A binder for this site has to cover aromatic side chains while also satisfying the charged and polar groups beside them, all on a largely helical surface. The target is a Myb/SANT-like DNA-binding domain-containing protein from Glomeromycetes, possibly just one domain of it, and the binder is a nanobody of 122 residues. Every structure and every effect on binding described here is computed rather than measured.

Target sequence: MVEWTDSQIRILIDERRNRNDEYHNFGRNRIRFWDSIATRINQEHNTSFNGYQCKEKFMNLVRDYNDQIFFAYV

Starting nanobody: QVQLAESGGGLVQAGGSLRLSCAASGRTFSTSAMGWFRQAPGKERDFVAGITSRKGITYYADSVKGRFTITRDNYKNTLYLQMDSLKPEDTAVYYCKGRDVSFDDGVFSDVWGQGTLVTVSS

Here is the predicted structure of the unmutated complex.
């Protein structure tokens, strides 16, 4: 149901990386940061993501990458 | 920052069982894969068993398949290794491994426990 395309994932990762200082400046309001990314993706891809979905997807991408690194040295 | 502490090692006769525990502190336990490694005297550290962070998929070295079981309790932040049908060749220092990952801080590093000695007598 909630499937992410490669281009949507690239937007998500690039925004988090390129706006790192802004992210940290939000403090308790970091959902607003994720909401802004959702707005951009929705406009470009005609989707209906929200900020929570963006945060969750990003966190899962980090976990998946870390798992790959862990088992690459086995 | 993640810190790992193993316990449960000891002396056991061949055919016996032990359960190792690895307590994690710091960043959440569920953010990385975790695993057990072992190092016998004069040998390199070898993979024993691992478990993925999201789906809980388990992997085992051929030498321990069917005898050892890895499990994880995300509520207690503890990794376990149930070791059954122990053999003298299982004698080693057993290490718990995880990773400390912070995208915000650029931290991507392995974390090891101090080790717990398992001695299997014939």
């Amino acid at each position: 149901m909630v499937e992410w395309t490669d281009s949507q994932i690239r937007i998500l990762i690039d925004e988090r990386r390129n706006r790192n200082d802004e992210y940290h400046n939000f403090g308790r309001n970091r959902i607003r940061f994720w909401d802004s990314i959702a707005t951009r993706i929705n406009q470009e891809h005609n989707t209906s993501f929200n900020g929570y979905q963006c945060k969750e997807k990003f966190m899962n991408l980090v976990r998946d990458y870390n798992d790959q690194i862990f088992f690459a040295y086995v | 920052q993640v810190q790992l502490a193993e316990s449960g090692g000891g002396l056991v006769q061949a055919g016996g069982s032990l359960r190792l525990s690895c307590a994690a502190s710091g960043r959440t336990f569920s953010t990385s894969a975790m695993g057990w490694f072992r190092q016998a005297p004069g040998k390199e550290r070898d993979f024993v068993a691992g478990i993925t962070s999201r789906k809980g998929i388990t992997y085992y070295a051929d030498s321990v398949k069917g005898r050892f079981t890895i499990t994880r309790d995300n509520y207690k932040n503890t990794l376990y290794l149930q070791m059954d049908s122990l053999k003298p060749e299982d004698t080693a220092v057993y290490y718990c491994k995880g990773r400390d990952v912070s995208f915000d801080d650029g931290v991507f590093s392995d974390v090891w426990g101090q080790g717990t000695l398992v001695t299997v007598s014939s």

Numbering runs sequentially along each chain, without an antibody scheme. At the start, binder Ala33, Lys97 and Arg99 lie against target Phe70, while binder Ala33, Phe47, Thr52 and Tyr59 meet target Phe71. The nanobody's second binding loop, CDR2, engages target Asp64 and Asp67, and its third, CDR3, reaches across to target Arg16, Tyr23 and His24. Each trial alters the template, meaning the best design so far, and is judged against it.

## Trial 1: F103I and D104S

Together, F103I and D104S leave predicted binding about the same. Binder Phe103 rests on target Arg16 and Phe58, whereas isoleucine touches Phe58 and Val62. Serine at binder position 104 gives up a salt bridge to target Arg16 but hydrogen bonds to it instead, adding backbone hydrogen bonds with Asn20 and His24. These exchanges may roughly cancel, and the starting design remains the template.

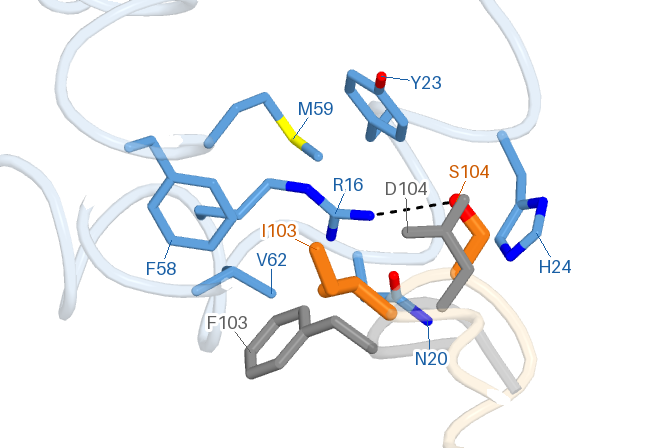
F103I and D104S, with old side chains in gray, new ones in orange, and target Arg16, Asn20, Tyr23, His24, Phe58, Met59 and Val62 in blue. The close-ups each come from a single predicted structure, whose polar contacts are dashed; the description keeps to bonds found in a majority of the models.

## Trial 2: G50N

The G50N form is predicted to grip the target far less tightly. Binder Gly50, in CDR2, only grazes target Phe71, and the variant cannot be placed reliably on the target. Glycine has no side chain, so one reading is that it leaves room that the aromatic ring needs.

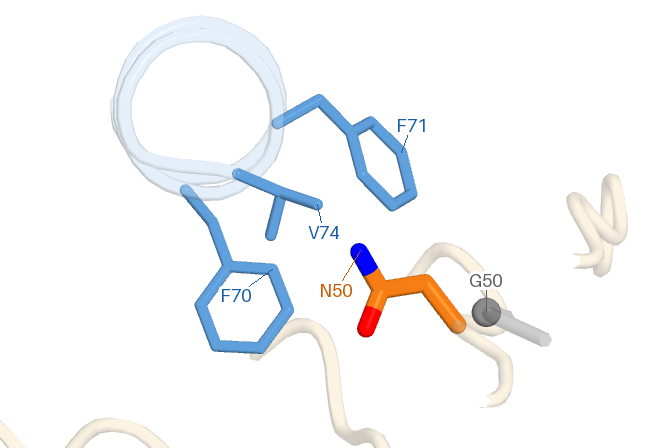
G50N beside target Phe70, Phe71 and Val74.

## Trial 3: R54H and K97E

Modelling suggests that, with R54H and K97E, the binder loses affinity. In the template, Arg54 forms a salt bridge with target Asp64 and leans on Asn60 and Arg63, while binder Lys97 lies against target Phe70. Glutamate is shorter than lysine and oppositely charged, so it may suit that ring poorly. With two changes and no dependable pose, however, neither can be singled out.

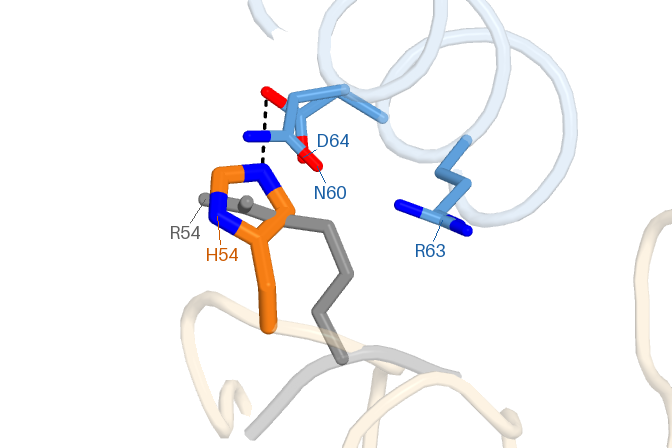
R54H near target Asn60, Arg63 and Asp64.

## Trial 4: G98L

For G98L, predicted affinity goes down. Binder Gly98 makes only glancing contact with target Phe70, but both its neighbours in CDR3 press on that ring. Leucine might crowd them or alter the loop's path, although the variant's pose is too uncertain to show this.

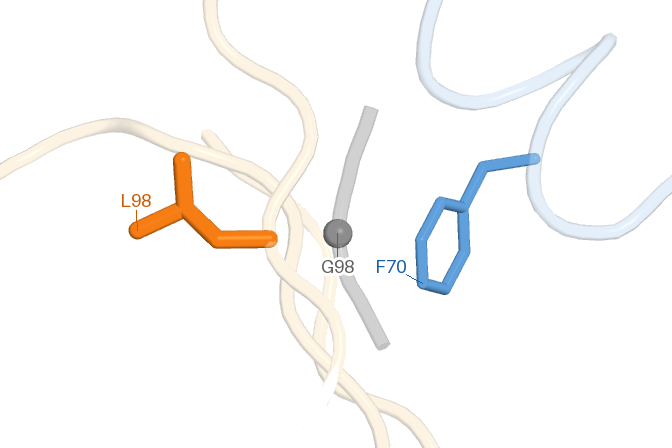
G98L beside target Phe70.

## Trial 5: A33K

After A33K, computed affinity is greatly reduced. Binder Ala33, in CDR1, nestles among target Asp67, Phe70 and Phe71 and makes a backbone hydrogen bond with Asp67. Lysine could in principle pair with that aspartate, yet no convincing complex emerges. A long, charged side chain probably does not fit so enclosed a spot.

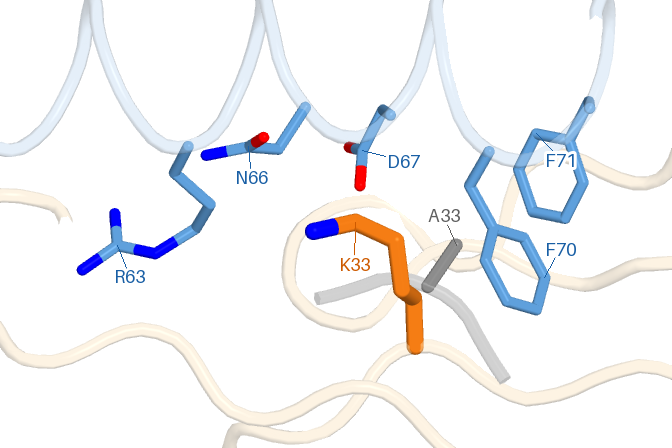
A33K among target Arg63, Asn66, Asp67, Phe70 and Phe71.

## Trial 6: T31F and G35S

Under T31F and G35S, binding is predicted to be worse. Both original residues have only marginal contacts, binder Thr31 with target Arg63 and Asn66, and binder Gly35 with target Phe70. Each change adds bulk, but without a reliable pose the contacts cannot say which does the harm.

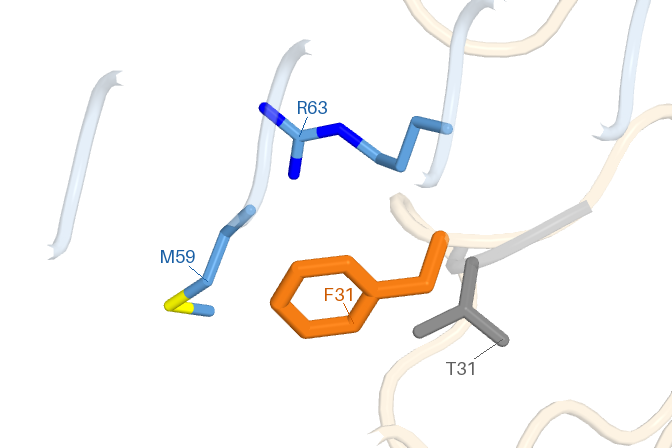
T31F near target Met59 and Arg63.

## Trial 7: T52R

T52R is expected to make the nanobody bind worse. Binder Thr52 offers a compact, branched side chain to target Phe71. Arginine is much longer and carries a charge that is costly to bury, which may spoil that fit, though its placement is unresolved.

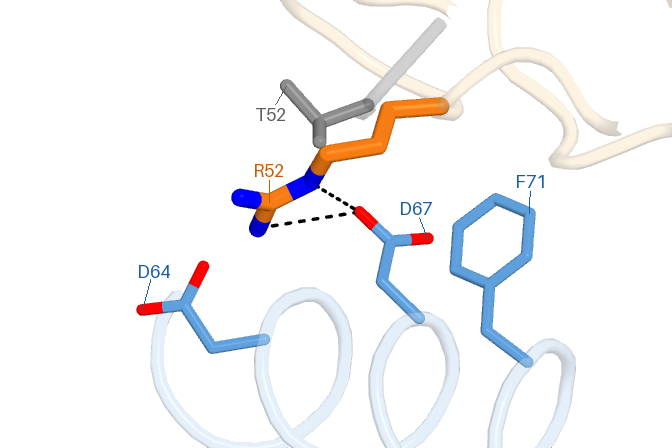
T52R with target Asp64, Asp67 and Phe71.

## Trial 8: I51L and R99Y

The form carrying I51L and R99Y has a looser predicted grip. Binder Ile51 hardly reaches target Phe71, whereas binder Arg99 hydrogen bonds to target Asn66 and stretches along Ile69 and Phe70. A rigid tyrosine may struggle to do both jobs. The variant has no trustworthy pose, and I51L could also contribute.

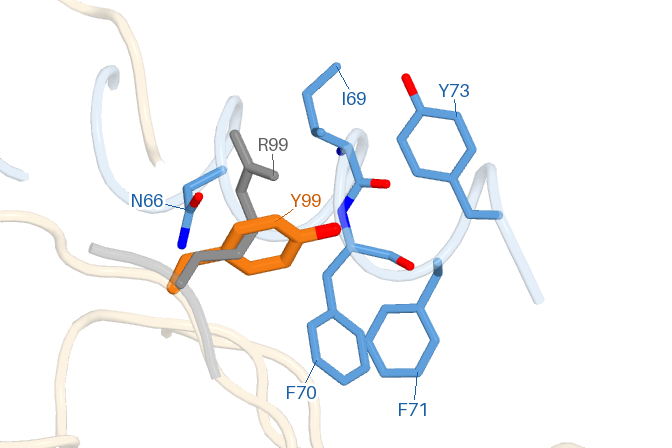
R99Y, laid onto the template's pose, with target Asn66, Ile69, Phe70, Phe71 and Tyr73.

## Trial 9: V101L and D104N

Modelling suggests that the binder roughly retains its affinity with V101L and D104N. Leucine keeps valine's contact with target Asn66 and also reaches Arg63. Asparagine loses the salt bridge to target Arg16 but hydrogen bonds to Tyr23 and Arg30, with a backbone hydrogen bond to His24.

Nearby, binder Phe103 moves from target Arg16 and Phe58 to Met59 and Val62. As in the first trial, this part of CDR3 seems able to settle in different ways of similar merit. Neither change is carried forward.

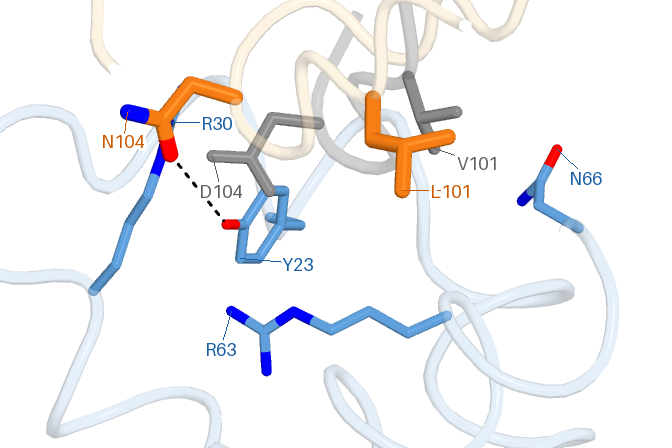
V101L and D104N, with the old binder laid onto the new pose, near target Tyr23, Arg30, Arg63 and Asn66.

## Trial 10: G50S

With G50S, computed affinity falls, and the bound arrangement is uncertain. The loss is smaller than with the larger asparagine at the same binder position. That order supports the inference that space beside target Phe71 is tight enough for even serine to intrude.

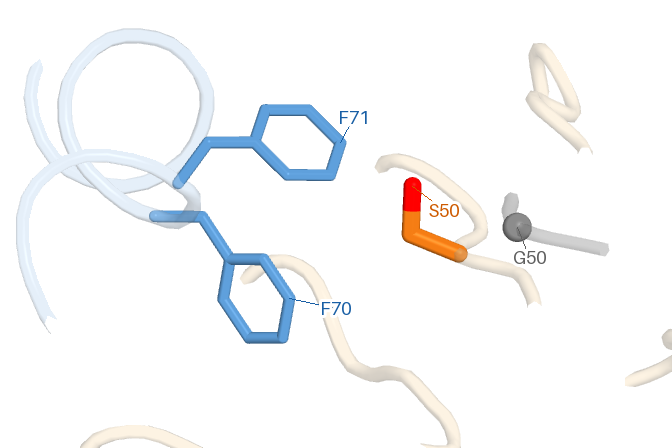
G50S beside target Phe70 and Phe71.

## Trial 11: K97A

Predicted affinity after K97A is reduced. This change isolates binder Lys97, whose long hydrocarbon stem can cover part of target Phe70 as a methyl group cannot. No firm pose is available, but lost coverage would fit both this result and the earlier one involving glutamate. The template is still the starting design.

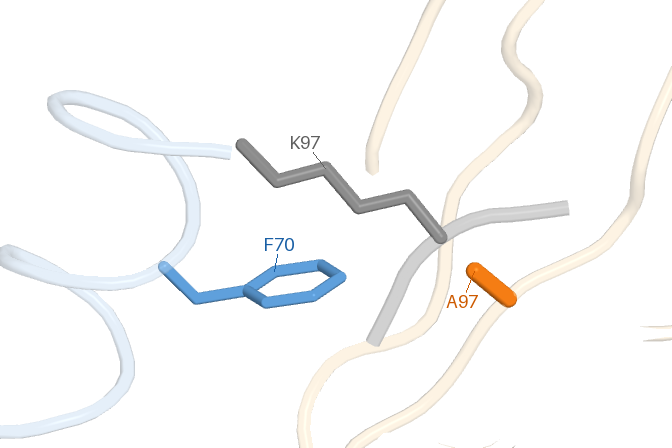
K97A beside target Phe70.

## Trial 12: T31D and R54H

Under T31D and R54H, predicted binding is far better, and the pair enters the template. Where threonine only brushed target Arg63, binder Asp31 forms a salt bridge with it. Binder His54 keeps the contacts with target Asn60 and Arg63 and replaces the salt bridge to Asp64 with a hydrogen bond. Binder Phe103 also shifts from target Arg16 and Phe58 onto Met59, Val62 and Arg63.

Adding a negative charge and removing a positive one plausibly both suit target Arg63, though their shares cannot be separated. Since R54H is tolerated here, K97E becomes the likelier cause of the loss in trial 3.

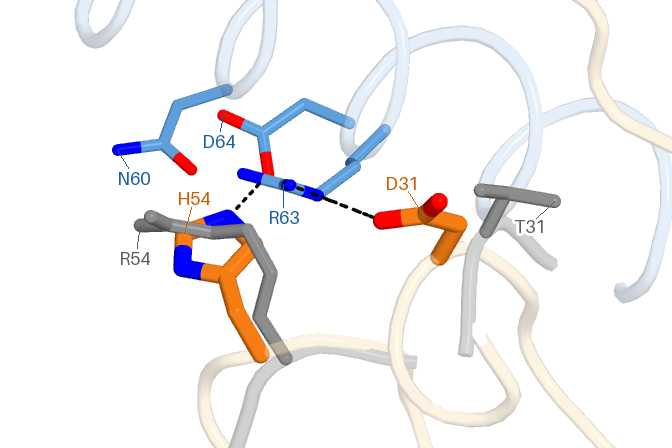
T31D and R54H with target Asn60, Arg63 and Asp64.

## Trial 13: A33P and G106L

A33P and G106L are predicted to make the nanobody bind better, and both are kept. Binder Pro33 sits against target Asn66, Asp67 and Phe70, giving up alanine's backbone hydrogen bond and its contact with target Phe71. Unlike lysine, proline is compact, and it may also stiffen CDR1. Binder Thr52 now touches target Asp67 as well.

In CDR3, Gly106 had no lasting contact, whereas Leu106 covers target Arg16 and Phe58, the surface that binder Phe103 has vacated. Either change, or both, could account for the gain.

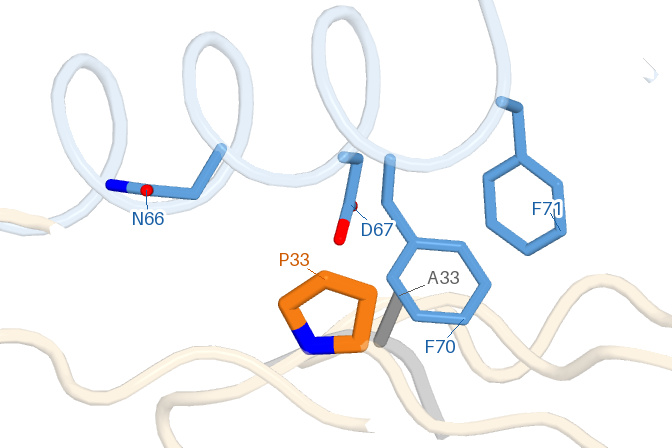
A33P among target Asn66, Asp67, Phe70 and Phe71.

## Trial 14: G35V and F108Q

The form with G35V and F108Q is modelled to hold the target far less tightly. Binder Phe108 spans target Val62, Tyr65 and Asn66, and glutamine retains only Asn66. Binder Val35 gains contact with target Phe70 and Phe71, but binder Phe47 loses its hold on Phe71. Lost aromatic coverage and crowding by valine are both plausible causes: a new contact can come at a neighbour's expense.

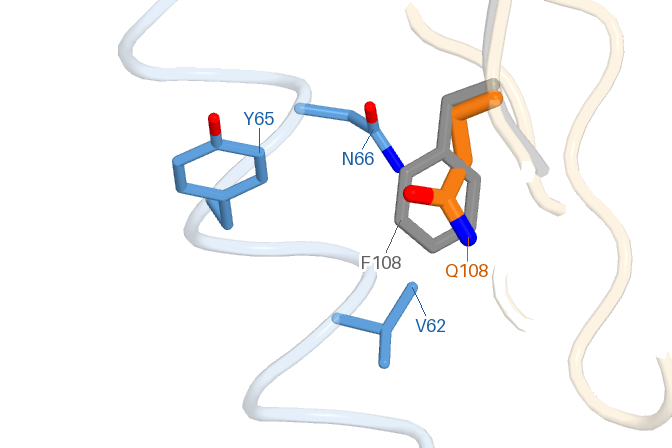
F108Q against target Val62, Tyr65 and Asn66.

## Trial 15: D105E

Modelling suggests that the binder gains affinity with D105E, which joins the template. The side chain keeps its charge and grows by one methylene group, yet both versions scarcely touch target His24. The gain belongs to this change alone, but the contacts do not explain it.

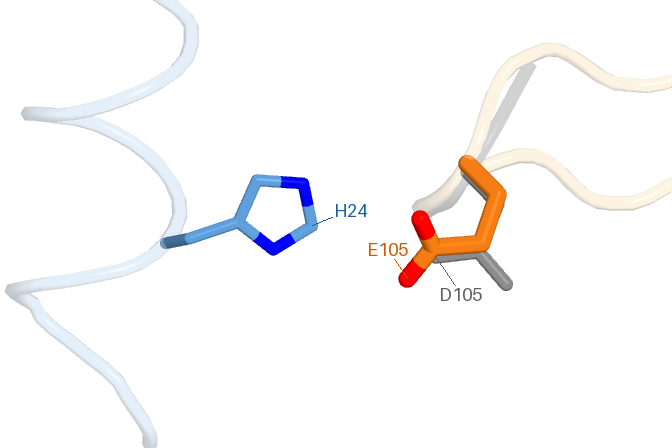
D105E near target His24.

## Trial 16: D31N and F103W

For D31N with F103W, expected affinity drops. Neutral Asn31 in the binder reduces the salt bridge with target Arg63 to a hydrogen bond. Binder Trp103 still touches target Met59 and Val62 but no longer Arg63, and binder Asp104 lets go of target Tyr23. Weaker charge pairing, a ring too large for the loop's arrangement, or both may be responsible.

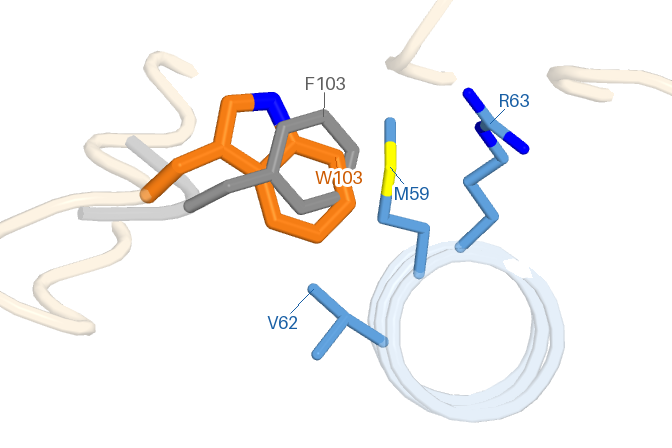
F103W against target Met59, Val62 and Arg63.

## Trial 17: K97G and R99L

After K97G and R99L, predicted affinity is sharply reduced. Binder Gly97 all but loses contact with target Phe70. Binder Leu99 still lies along target Asn66, Ile69 and Phe70, though its hydrogen bond to Asn66 now involves the backbone. Uncovering the ring fits the K97A result, while the loss of arginine may add to the cost.

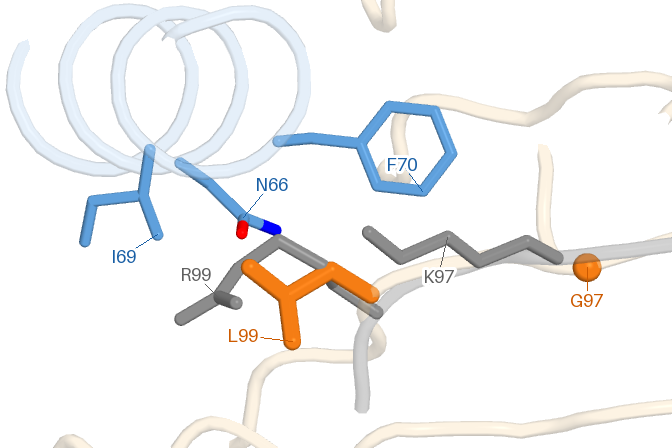
K97G and R99L with target Asn66, Ile69 and Phe70.

## Trial 18: D31R and V101Y

Under D31R and V101Y, computed binding is far worse. Binder Arg31 puts a positive charge beside target Arg63, where there had been a salt bridge, and binder His54 loses its hydrogen bond to target Asp64. Binder Tyr101 adds contact with target Val62, while binder Arg99 no longer lies against target Asn66. Charge repulsion is a natural explanation, but the tyrosine is not tested alone.

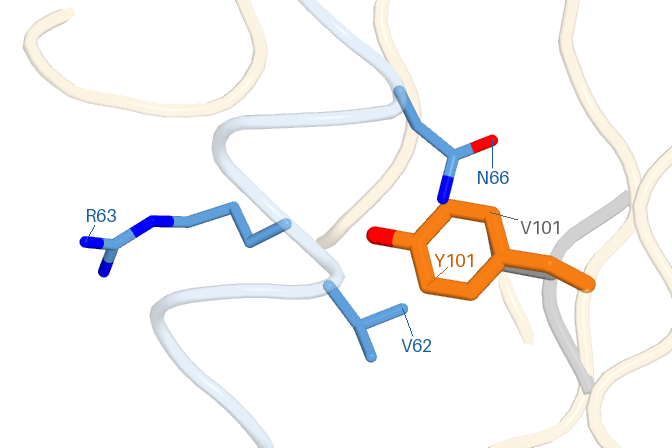
V101Y near target Val62, Arg63 and Asn66.

## What this target wants

The best design is the template from trial 15, carrying T31D, A33P, R54H, D105E and G106L. It is predicted to bind far better than the start, and its interface is modelled with confidence.

Final nanobody: QVQLAESGGGLVQAGGSLRLSCAASGRTFSDSPMGWFRQAPGKERDFVAGITSHKGITYYADSVKGRFTITRDNYKNTLYLQMDSLKPEDTAVYYCKGRDVSFDELVFSDVWGQGTLVTVSS

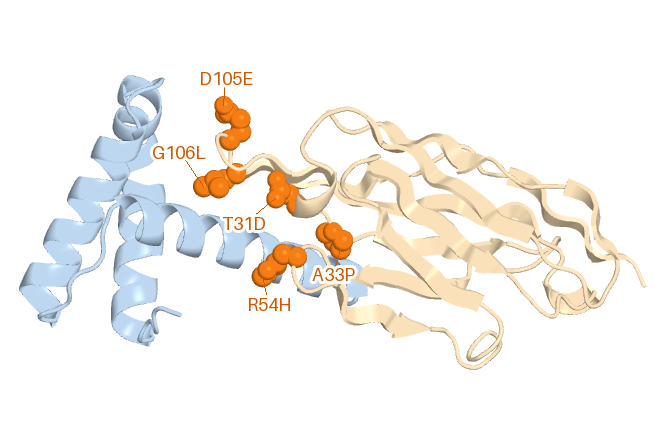
The whole final complex, with the target in pale blue, the binder in pale orange and the side chains that differ from the start as orange spheres.

The predictions favor a close fit around target Phe70 and Phe71. Binder Phe37, Phe47 and Tyr59 supply aromatic surfaces, Lys97 and Arg99 supply long side chains, and Pro33 and Thr52 stay compact. Glycine is favored at binder positions 50 and 98, and possibly at 35, which is only changed alongside other residues.

On the polar stretch, they favor an acidic residue at binder position 31 facing target Arg63, with hydrogen bonds from binder His54, Ser53 and Arg99 to target Asp64, Asp67 and Asn66, respectively. Hydrophobic Phe103, Leu106 and Phe108 in CDR3 cover target Phe58, Met59, Val62 and Tyr65. Binder positions 101, 103 and 104 accept some paired substitutions, and glutamate is preferred to aspartate at 105 for reasons that remain unclear.

The predictions argue against long, charged side chains at binder positions 33 and 52, added bulk at 50 and 98, and shortening Lys97. On the less direct evidence of paired changes, they also disfavor a polar replacement for binder Phe108 and a positive charge at position 31.